# A nanobody against a Cupriavidus endopeptidase

Target, a Cupriavidus endopeptidase (possibly one domain of it): MNGYDPTDIRAQERARHEQARKGEHDQRVLLDDVSRLMSRKEGRRFVRHLLGAAGTYQSCFSTNALQMAHSEGKREIGQYLLVLIQQACPERYLEMLSEHMKDERSSDRPNAN

Starting nanobody, numbered sequentially along the chain: EVQLVESGGGLVRAGGSLRLSCAASLRSPSLIVQAMGWFRQDPGKEREFVAAINWGNGSTSYPDSVKGRFTISKDNARNAVYLQMNNLKPEDTAVYYCAVGLLNMPTGLFLLYWGQGTQVTVSS

Structure prediction before any mutation:
Amino acid sequence: MNGYDPTDIRAQERARHEQARKGEHDQRVLLDDVSRLMSRKEGRRFVRHLLGAAGTYQSCFSTNALQMAHSEGKREIGQYLLVLIQQACPERYLEMLSEHMKDERSSDRPNAN
Amino acid sequence: EVQLVESGGGLVRAGGSLRLSCAASLRSPSLIVQAMGWFRQDPGKEREFVAAINWGNGSTSYPDSVKGRFTISKDNARNAVYLQMNNLKPEDTAVYYCAVGLLNMPTGLFLLYWGQGTQVTVSS
């Protein structure tokens, strides 16, 4: 069972090649899904919500080390989402920012009460 | 680290045309253009998305308000983007801002920079 076998080396090479091909396919499908999601206003609104919830643009500083590690983990997921958007459809990110600016400006109106 | 220079604004009569240009000067080779676009804003009003173009595959996006009248194009060698504005209307009067989305290779972050703006005025 446990010995040198040239067939084992070639089987390892084939498995490595097949895994690389699957990884390339899975990434392409993911980027396509991101593009589809970002092509719709509802999708951009959802992605903007996720980026906010992850604290993507926020500082993670805290005097509590466990809370800081938790916040950094959430922020890293938001940054990964930004990378996916950059790879798939960076022009849609620019479009999404305009939609965010409208929402932010509406909430900036003075409270008369 | 990044300088955007807009040009091509001015005064034009309704129905006329203008072509805006914007060139990005990148001071670091680690900054990679991902997309460029145009926004516009009148004083006291909300900033409005006008057009964007994917720097790799050339895919474009426009809101309905300008679709069919405005065309964005690029020159990758010059890091420049252009906005051809046809059949201009008085409601197109605004300051037009160039924007660039960049990948910062060392950090992996997507960075957004704005130009200083160029005035477009459409008279009736």

All structures and binding effects described here are computed, not measured.

## The binder's loops along target Q86 to E95

Q: In the binder's CDR2, A52 lies against target E91 and L94, while N54 touches target P90 and hydrogen-bonds to E91. What does A52L/N54S do?

A: Predicted binding is weaker than for the starting design, which remains the parent. The variant has no reliable pose. Leucine may crowd a space suited to alanine, or serine may be too short to reach E91.

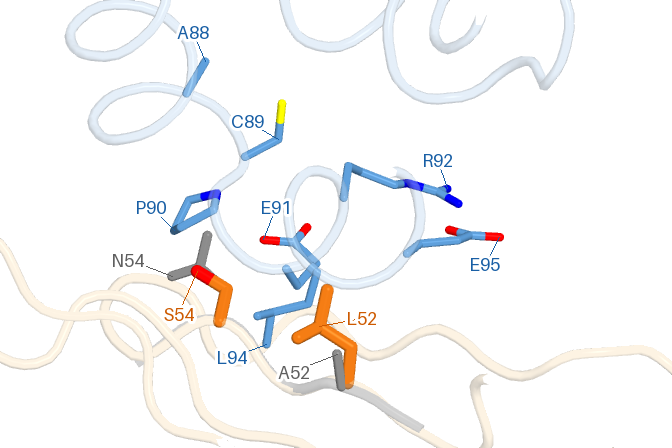
A52L/N54S laid onto the parent's pose near target P90, E91 and L94, with old side chains gray, new ones orange and target residues blue. Each close-up shows one of several predicted models, with close polar atoms joined by dashes; some don't hold up in repeat predictions, and the text doesn't count them.

Q: Binder L103, in CDR3, only grazes target Q86. How does L103K fare?

A: It comes out ahead in the prediction and becomes the parent. K103 rests against Q86, and in a shifted pose binder Q34 reaches Q86 too, while binder W114 leaves target M101. Lysine's long, flexible chain may settle more easily along the glutamine.

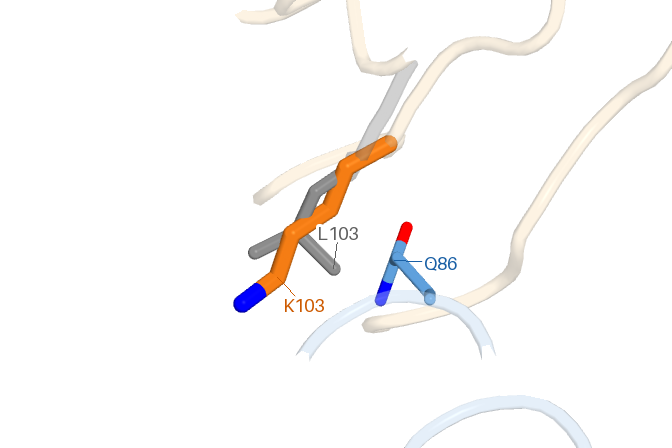
L103K beside target Q86.

Q: Binder Q34, in CDR1, touches target Q86 and P90, and S61, in CDR2, hydrogen-bonds to target R92 and E95. What follows from Q34I/S61E?

A: Predicted binding is much weaker, with no dependable pose, so the parent stays. Glutamate at 61 would bring a negative charge close to target E91 and E95. That repulsion is plausible, but its effect cannot be separated from that of Q34I.

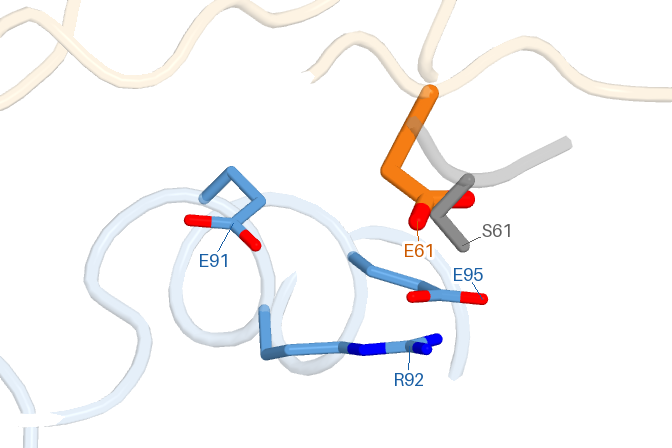
S61E with target E91, R92 and E95.

## CDR2 and CDR3 on the target's helices

Q: Binder N54 hydrogen-bonds to target E91, and F110, in CDR3, sits against target Q86 and Y93. Where does N54Y/F110I land?

A: It falls far behind in the prediction and is dropped. No pose can be trusted. Tyrosine may be too large for asparagine's place beside E91, and branched isoleucine may fit poorly where the ring was. Either could be responsible.

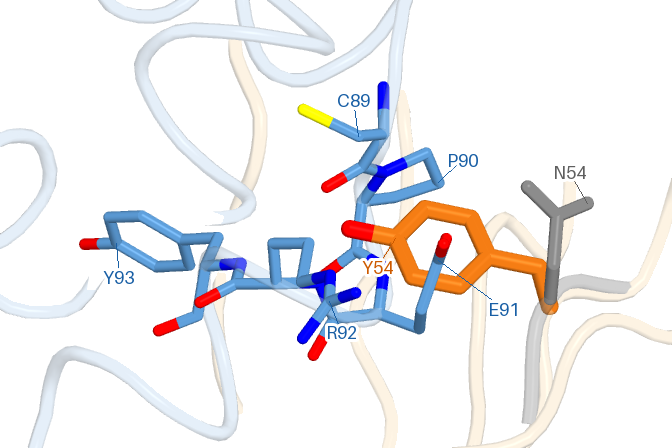
N54Y laid onto the parent's pose near target P90, E91 and R92.

Q: Binder F110 contacts target Q86 and Y93, while its neighbor L111 has no consistent target contact. What if they trade side chains, as F110L/L111F?

A: Predicted binding is much weaker, and the swap is not kept. The model finds no convincing pose. The composition is unchanged, but a ring at 111 could reshape CDR3, and the two edits cannot be judged separately here.

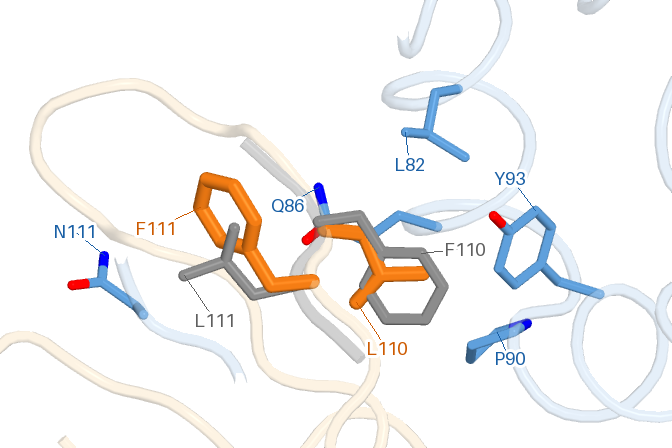
F110L/L111F laid onto the parent's pose near target L82, Q86 and Y93.

Q: Binder K103 lies along target Q86. How does K103F compare with the parent?

A: It comes out far behind in the prediction, so lysine stays. With no reliable pose, there are no contacts to explain the loss. Perhaps the loop, as it stands in this parent, cannot seat a rigid ring against the target.

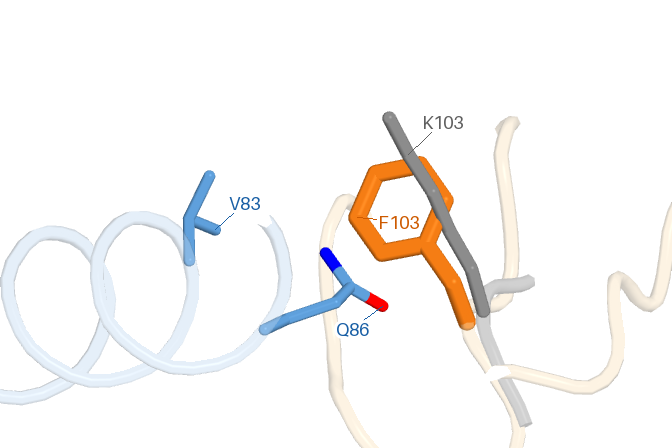
K103F laid onto the parent's pose beside target V83 and Q86.

Q: Near the end of CDR3, binder L112 touches target L97, and Y113 makes no lasting target contact. What comes of L112W/Y113H?

A: Predicted binding is weaker and the pose is uncertain, leaving the parent in place. Tryptophan may be too bulky beside L97, or histidine may support the base of the loop less well than tyrosine.

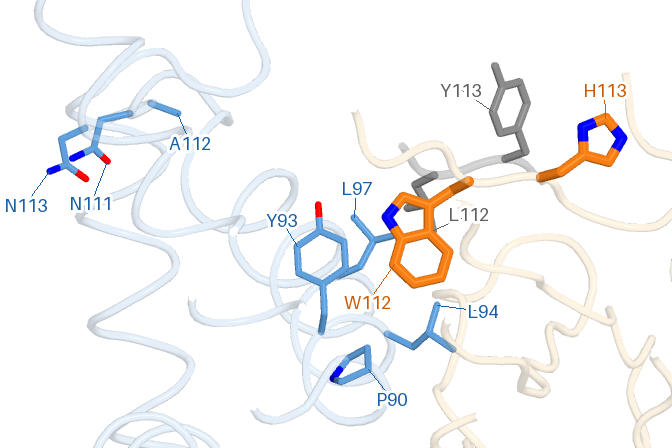
L112W/Y113H near target Y93, L94 and L97.

## CDR1 and CDR3 around target P90 and L94

Q: Binder M36, in CDR1, just brushes target L94. What is the effect of M36W?

A: The design comes out behind in the prediction and is set aside. W36 still only brushes L94. The pose moves, binder Q34 and K103 lose target Q86, and binder F49 loses its backbone hydrogen bond to target S98. This position usually faces the nanobody's core, so the extra bulk may displace neighboring loops without adding useful contact.

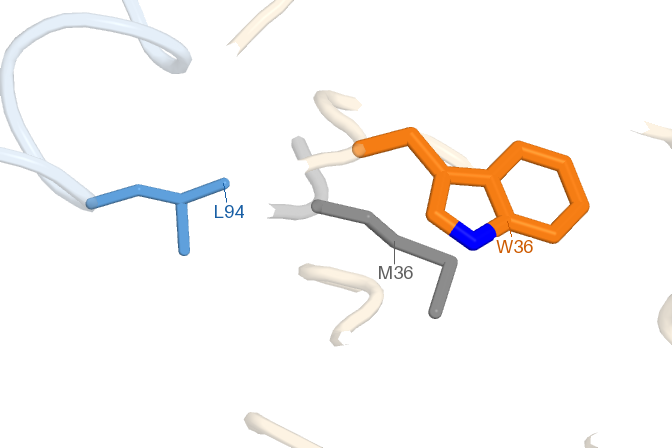
M36W beside target L94.

Q: Next door, binder A35 sits against target P90 and E91. How does A35P turn out?

A: Predicted binding is much weaker, with no trustworthy pose, and alanine is retained. Proline adds bulk, restricts the backbone and removes an amide hydrogen, any of which could disturb a close fit against P90.

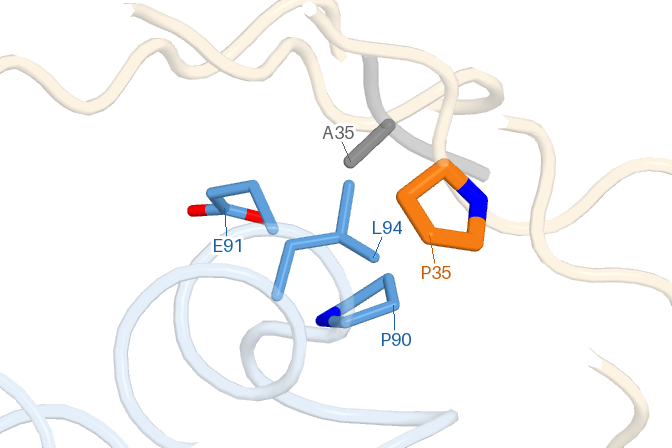
A35P with target P90, E91 and L94.

Q: In CDR3, binder G101 has no steady contact with the target, and K103 touches target Q86. What does G101L/K103F do?

A: Predicted binding is much stronger, making this the new parent. L101 nestles against target P90, Y93 and L94, and F103 lies on Q86. The pose shifts: binder Q34 hydrogen-bonds to Q86, S61 presses on target R92, and T107 forms a backbone hydrogen bond with target Q79. Binder F49 loses its bond to target S98, and N54 no longer packs against E91.

K103F alone came out far behind, so G101L makes the difference when F103 is present. Leucine probably fills a hydrophobic gap left by glycine and steadies the loop enough to seat the ring. G101L is not tested alone.

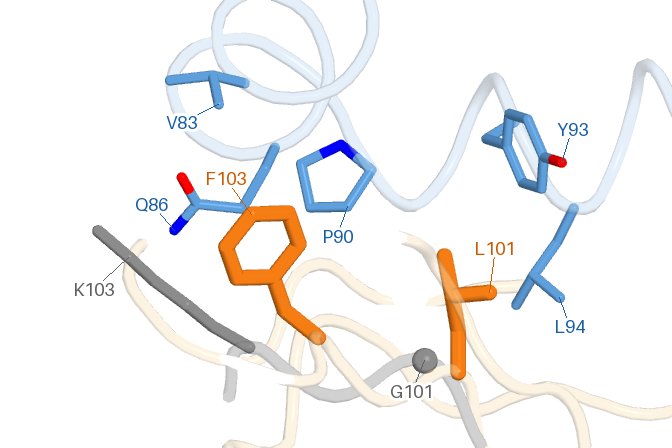
G101L/K103F with target V83, Q86, P90, Y93 and L94.

Q: In this parent, binder A35 still touches target P90 and E91. What happens with A35I?

A: It trails far behind in the prediction and is discarded. No reliable pose emerges. As with proline, the replacement is larger than alanine, which suggests there is little spare room against P90.

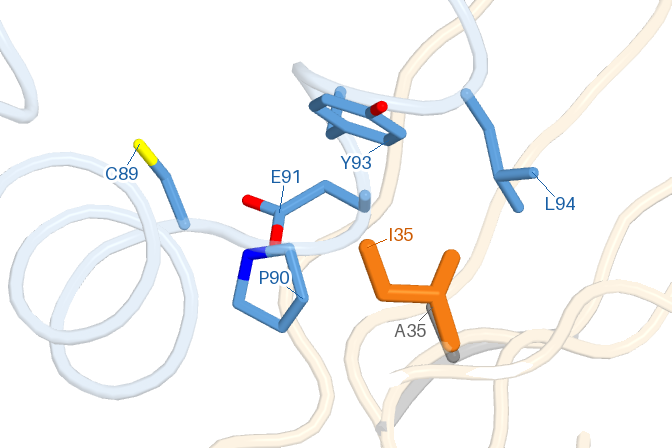
A35I laid onto the parent's pose near target P90, E91 and L94.

## CDR2 at target E91, R92 and E95

Q: Binder S61 rests on target R92 and hydrogen-bonds to both R92 and E95. How does S61Q compare?

A: Predicted binding is about the same, and the parent keeps serine. Q61 retains the packing and hydrogen bond with R92 but loses the bond to E95. The site seems to tolerate a longer neutral polar side chain.

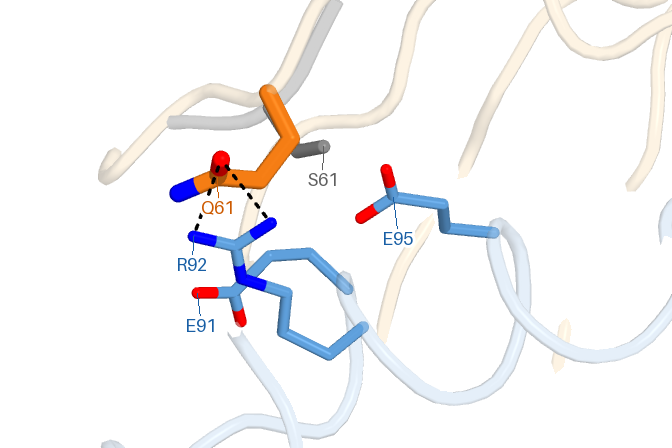
S61Q with target E91, R92 and E95.

Q: Binder S59 has only marginal contact with target E91, and S61 hydrogen-bonds to target R92 and E95. What results from S59R/S61F?

A: The pair comes out far behind in the prediction, and neither edit is kept. R59 forms a salt bridge with E91, and binder N54 packs against E91 again. However, F61 lies on R92 and E95 without hydrogen bonds, and binder F49 loses target L94. Covering charged groups with a nonpolar ring may cost more than the salt bridge returns, though neither edit is tested alone.

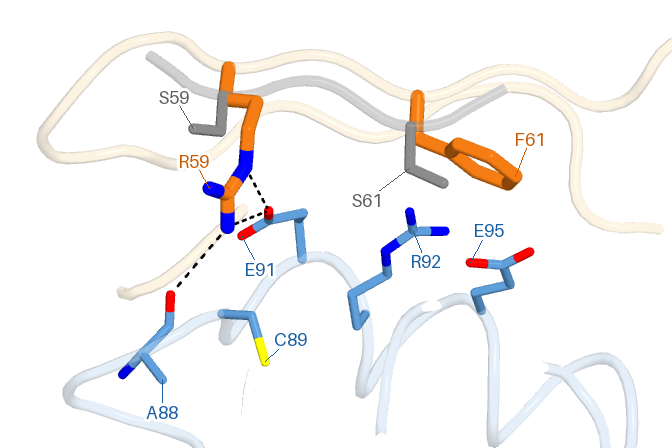
S59R/S61F with target E91, R92 and E95.

## CDR3 and CDR1 around target Q86 and P90

Q: Binder F110 now sits among target L82, I85, Q86 and Y93, with a backbone hydrogen bond to target Y57. What does the added hydroxyl of F110Y do?

A: Predicted binding is weaker, so phenylalanine stays. Y110 hydrogen-bonds to the backbone of L82 and Q86 and still touches L82, Q86 and Y93. It loses I85 and the bond to Y57, and binder T107 loses its bond to target Q79. Satisfying the hydroxyl probably draws the loop out of position.

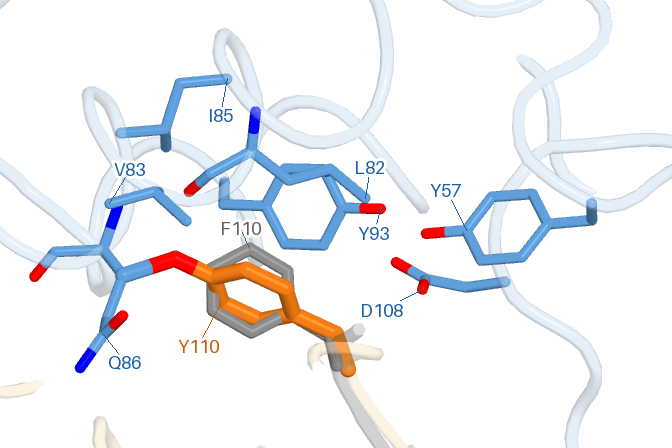
F110Y among target Y57, L82, I85, Q86 and Y93.

Q: Binder Q34 touches target Q86 and P90 and hydrogen-bonds to Q86, while F110 contacts target Y57, L82, I85, Q86 and Y93. How does Q34K/F110L fare?

A: It comes out about level in the prediction, and the parent is unchanged. K34 reproduces glutamine's contacts. L110 holds only L82 and Q86, while binder T107 loses target Q79 and L109 loses target Y57. The contacts do not explain why these losses cost so little. Lysine may compensate, or the ring may be dispensable in this parent.

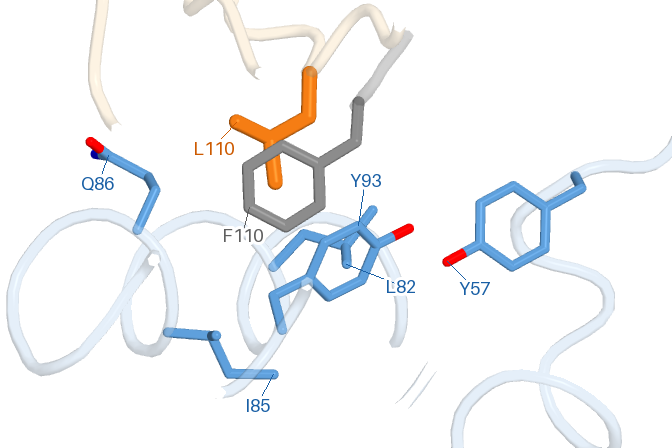
F110L among target Y57, L82, I85, Q86 and Y93.

Q: Binder Q34 lies against target Q86 and P90, hydrogen-bonding to Q86, and L112 rests on target L97. What is the result of Q34T/L112V?

A: Predicted binding is stronger, and both edits pass into the parent. T34 still touches Q86 and P90 without the hydrogen bond, V112 only skims L97, and binder N54 regains its packing against target E91. Shorter side chains may let the binder settle more comfortably, but the contacts give no clear explanation and neither edit can take the credit alone.

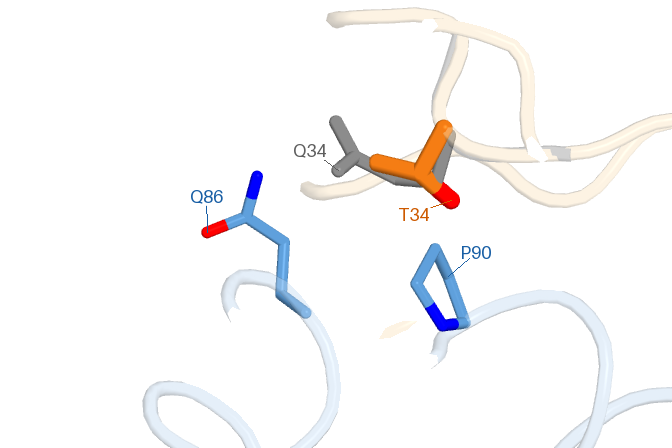
Q34T with target Q86 and P90.

Q: Binder A35 sits against target P90. What does A35Q bring?

A: Predicted binding is much weaker, the pose is unresolved, and alanine stays. Polar glutamine fares like proline and isoleucine, which points to size as the shared problem.

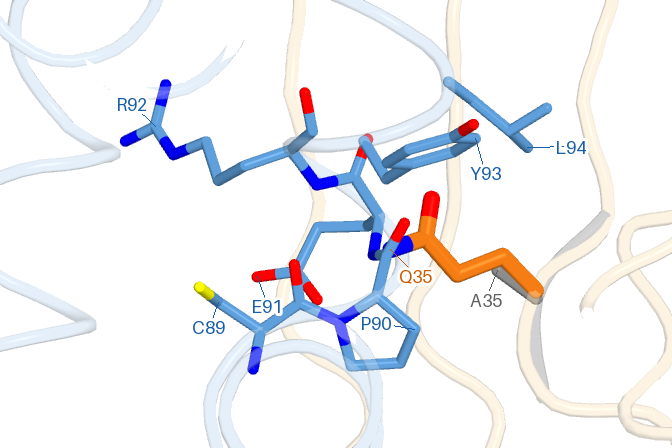
A35Q laid onto the parent's pose near target P90, E91 and L94.

## What the target wants from a binder

The best design carries Q34T/G101L/L103F/L112V relative to the start. Its predicted binding is much stronger, and its interface is modelled with confidence.

Final sequence: EVQLVESGGGLVRAGGSLRLSCAASLRSPSLIVTAMGWFRQDPGKEREFVAAINWGNGSTSYPDSVKGRFTISKDNARNAVYLQMNNLKPEDTAVYYCAVLLFNMPTGLFLVYWGQGTQVTVSS

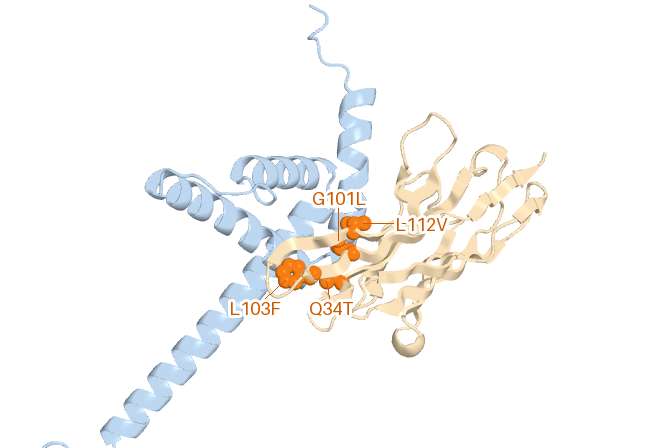
The final complex, with the target pale blue, the binder pale orange and side chains that differ from the start as orange spheres.

The predictions favor hydrophobic cover along the target's helices. Binder L101 fits against target P90, Y93 and L94, and in its company F103 covers target L82, V83 and Q86. Binder F110 lies among target L82, I85, Q86 and Y93, where a nonpolar side chain seems preferred: tyrosine falls behind, while leucine is tolerated alongside Q34K. Binder T107, L109 and F110 extend the interface to target Q79 and Y57.

In the framework, binder F39 and F49 cover target L94, and E46 forms a salt bridge with target R105, though none of these is varied. At the charged patch of target E91, R92 and E95, the predictions favor neutral hydrogen-bonding partners: asparagine at binder 54 and serine or glutamine at 61.

Compact side chains appear to suit the remaining sites, with alanine at binder 35 and probably 52, and threonine at 34 paired with valine at 112. The predictions argue against enlarging 35, tryptophan at 36, and phenylalanine at 103 while 101 is glycine. Less certainly, since these edits come in pairs, they also disfavor an acid or a ring at 61 and a bulky ring at 54, 111 or 112.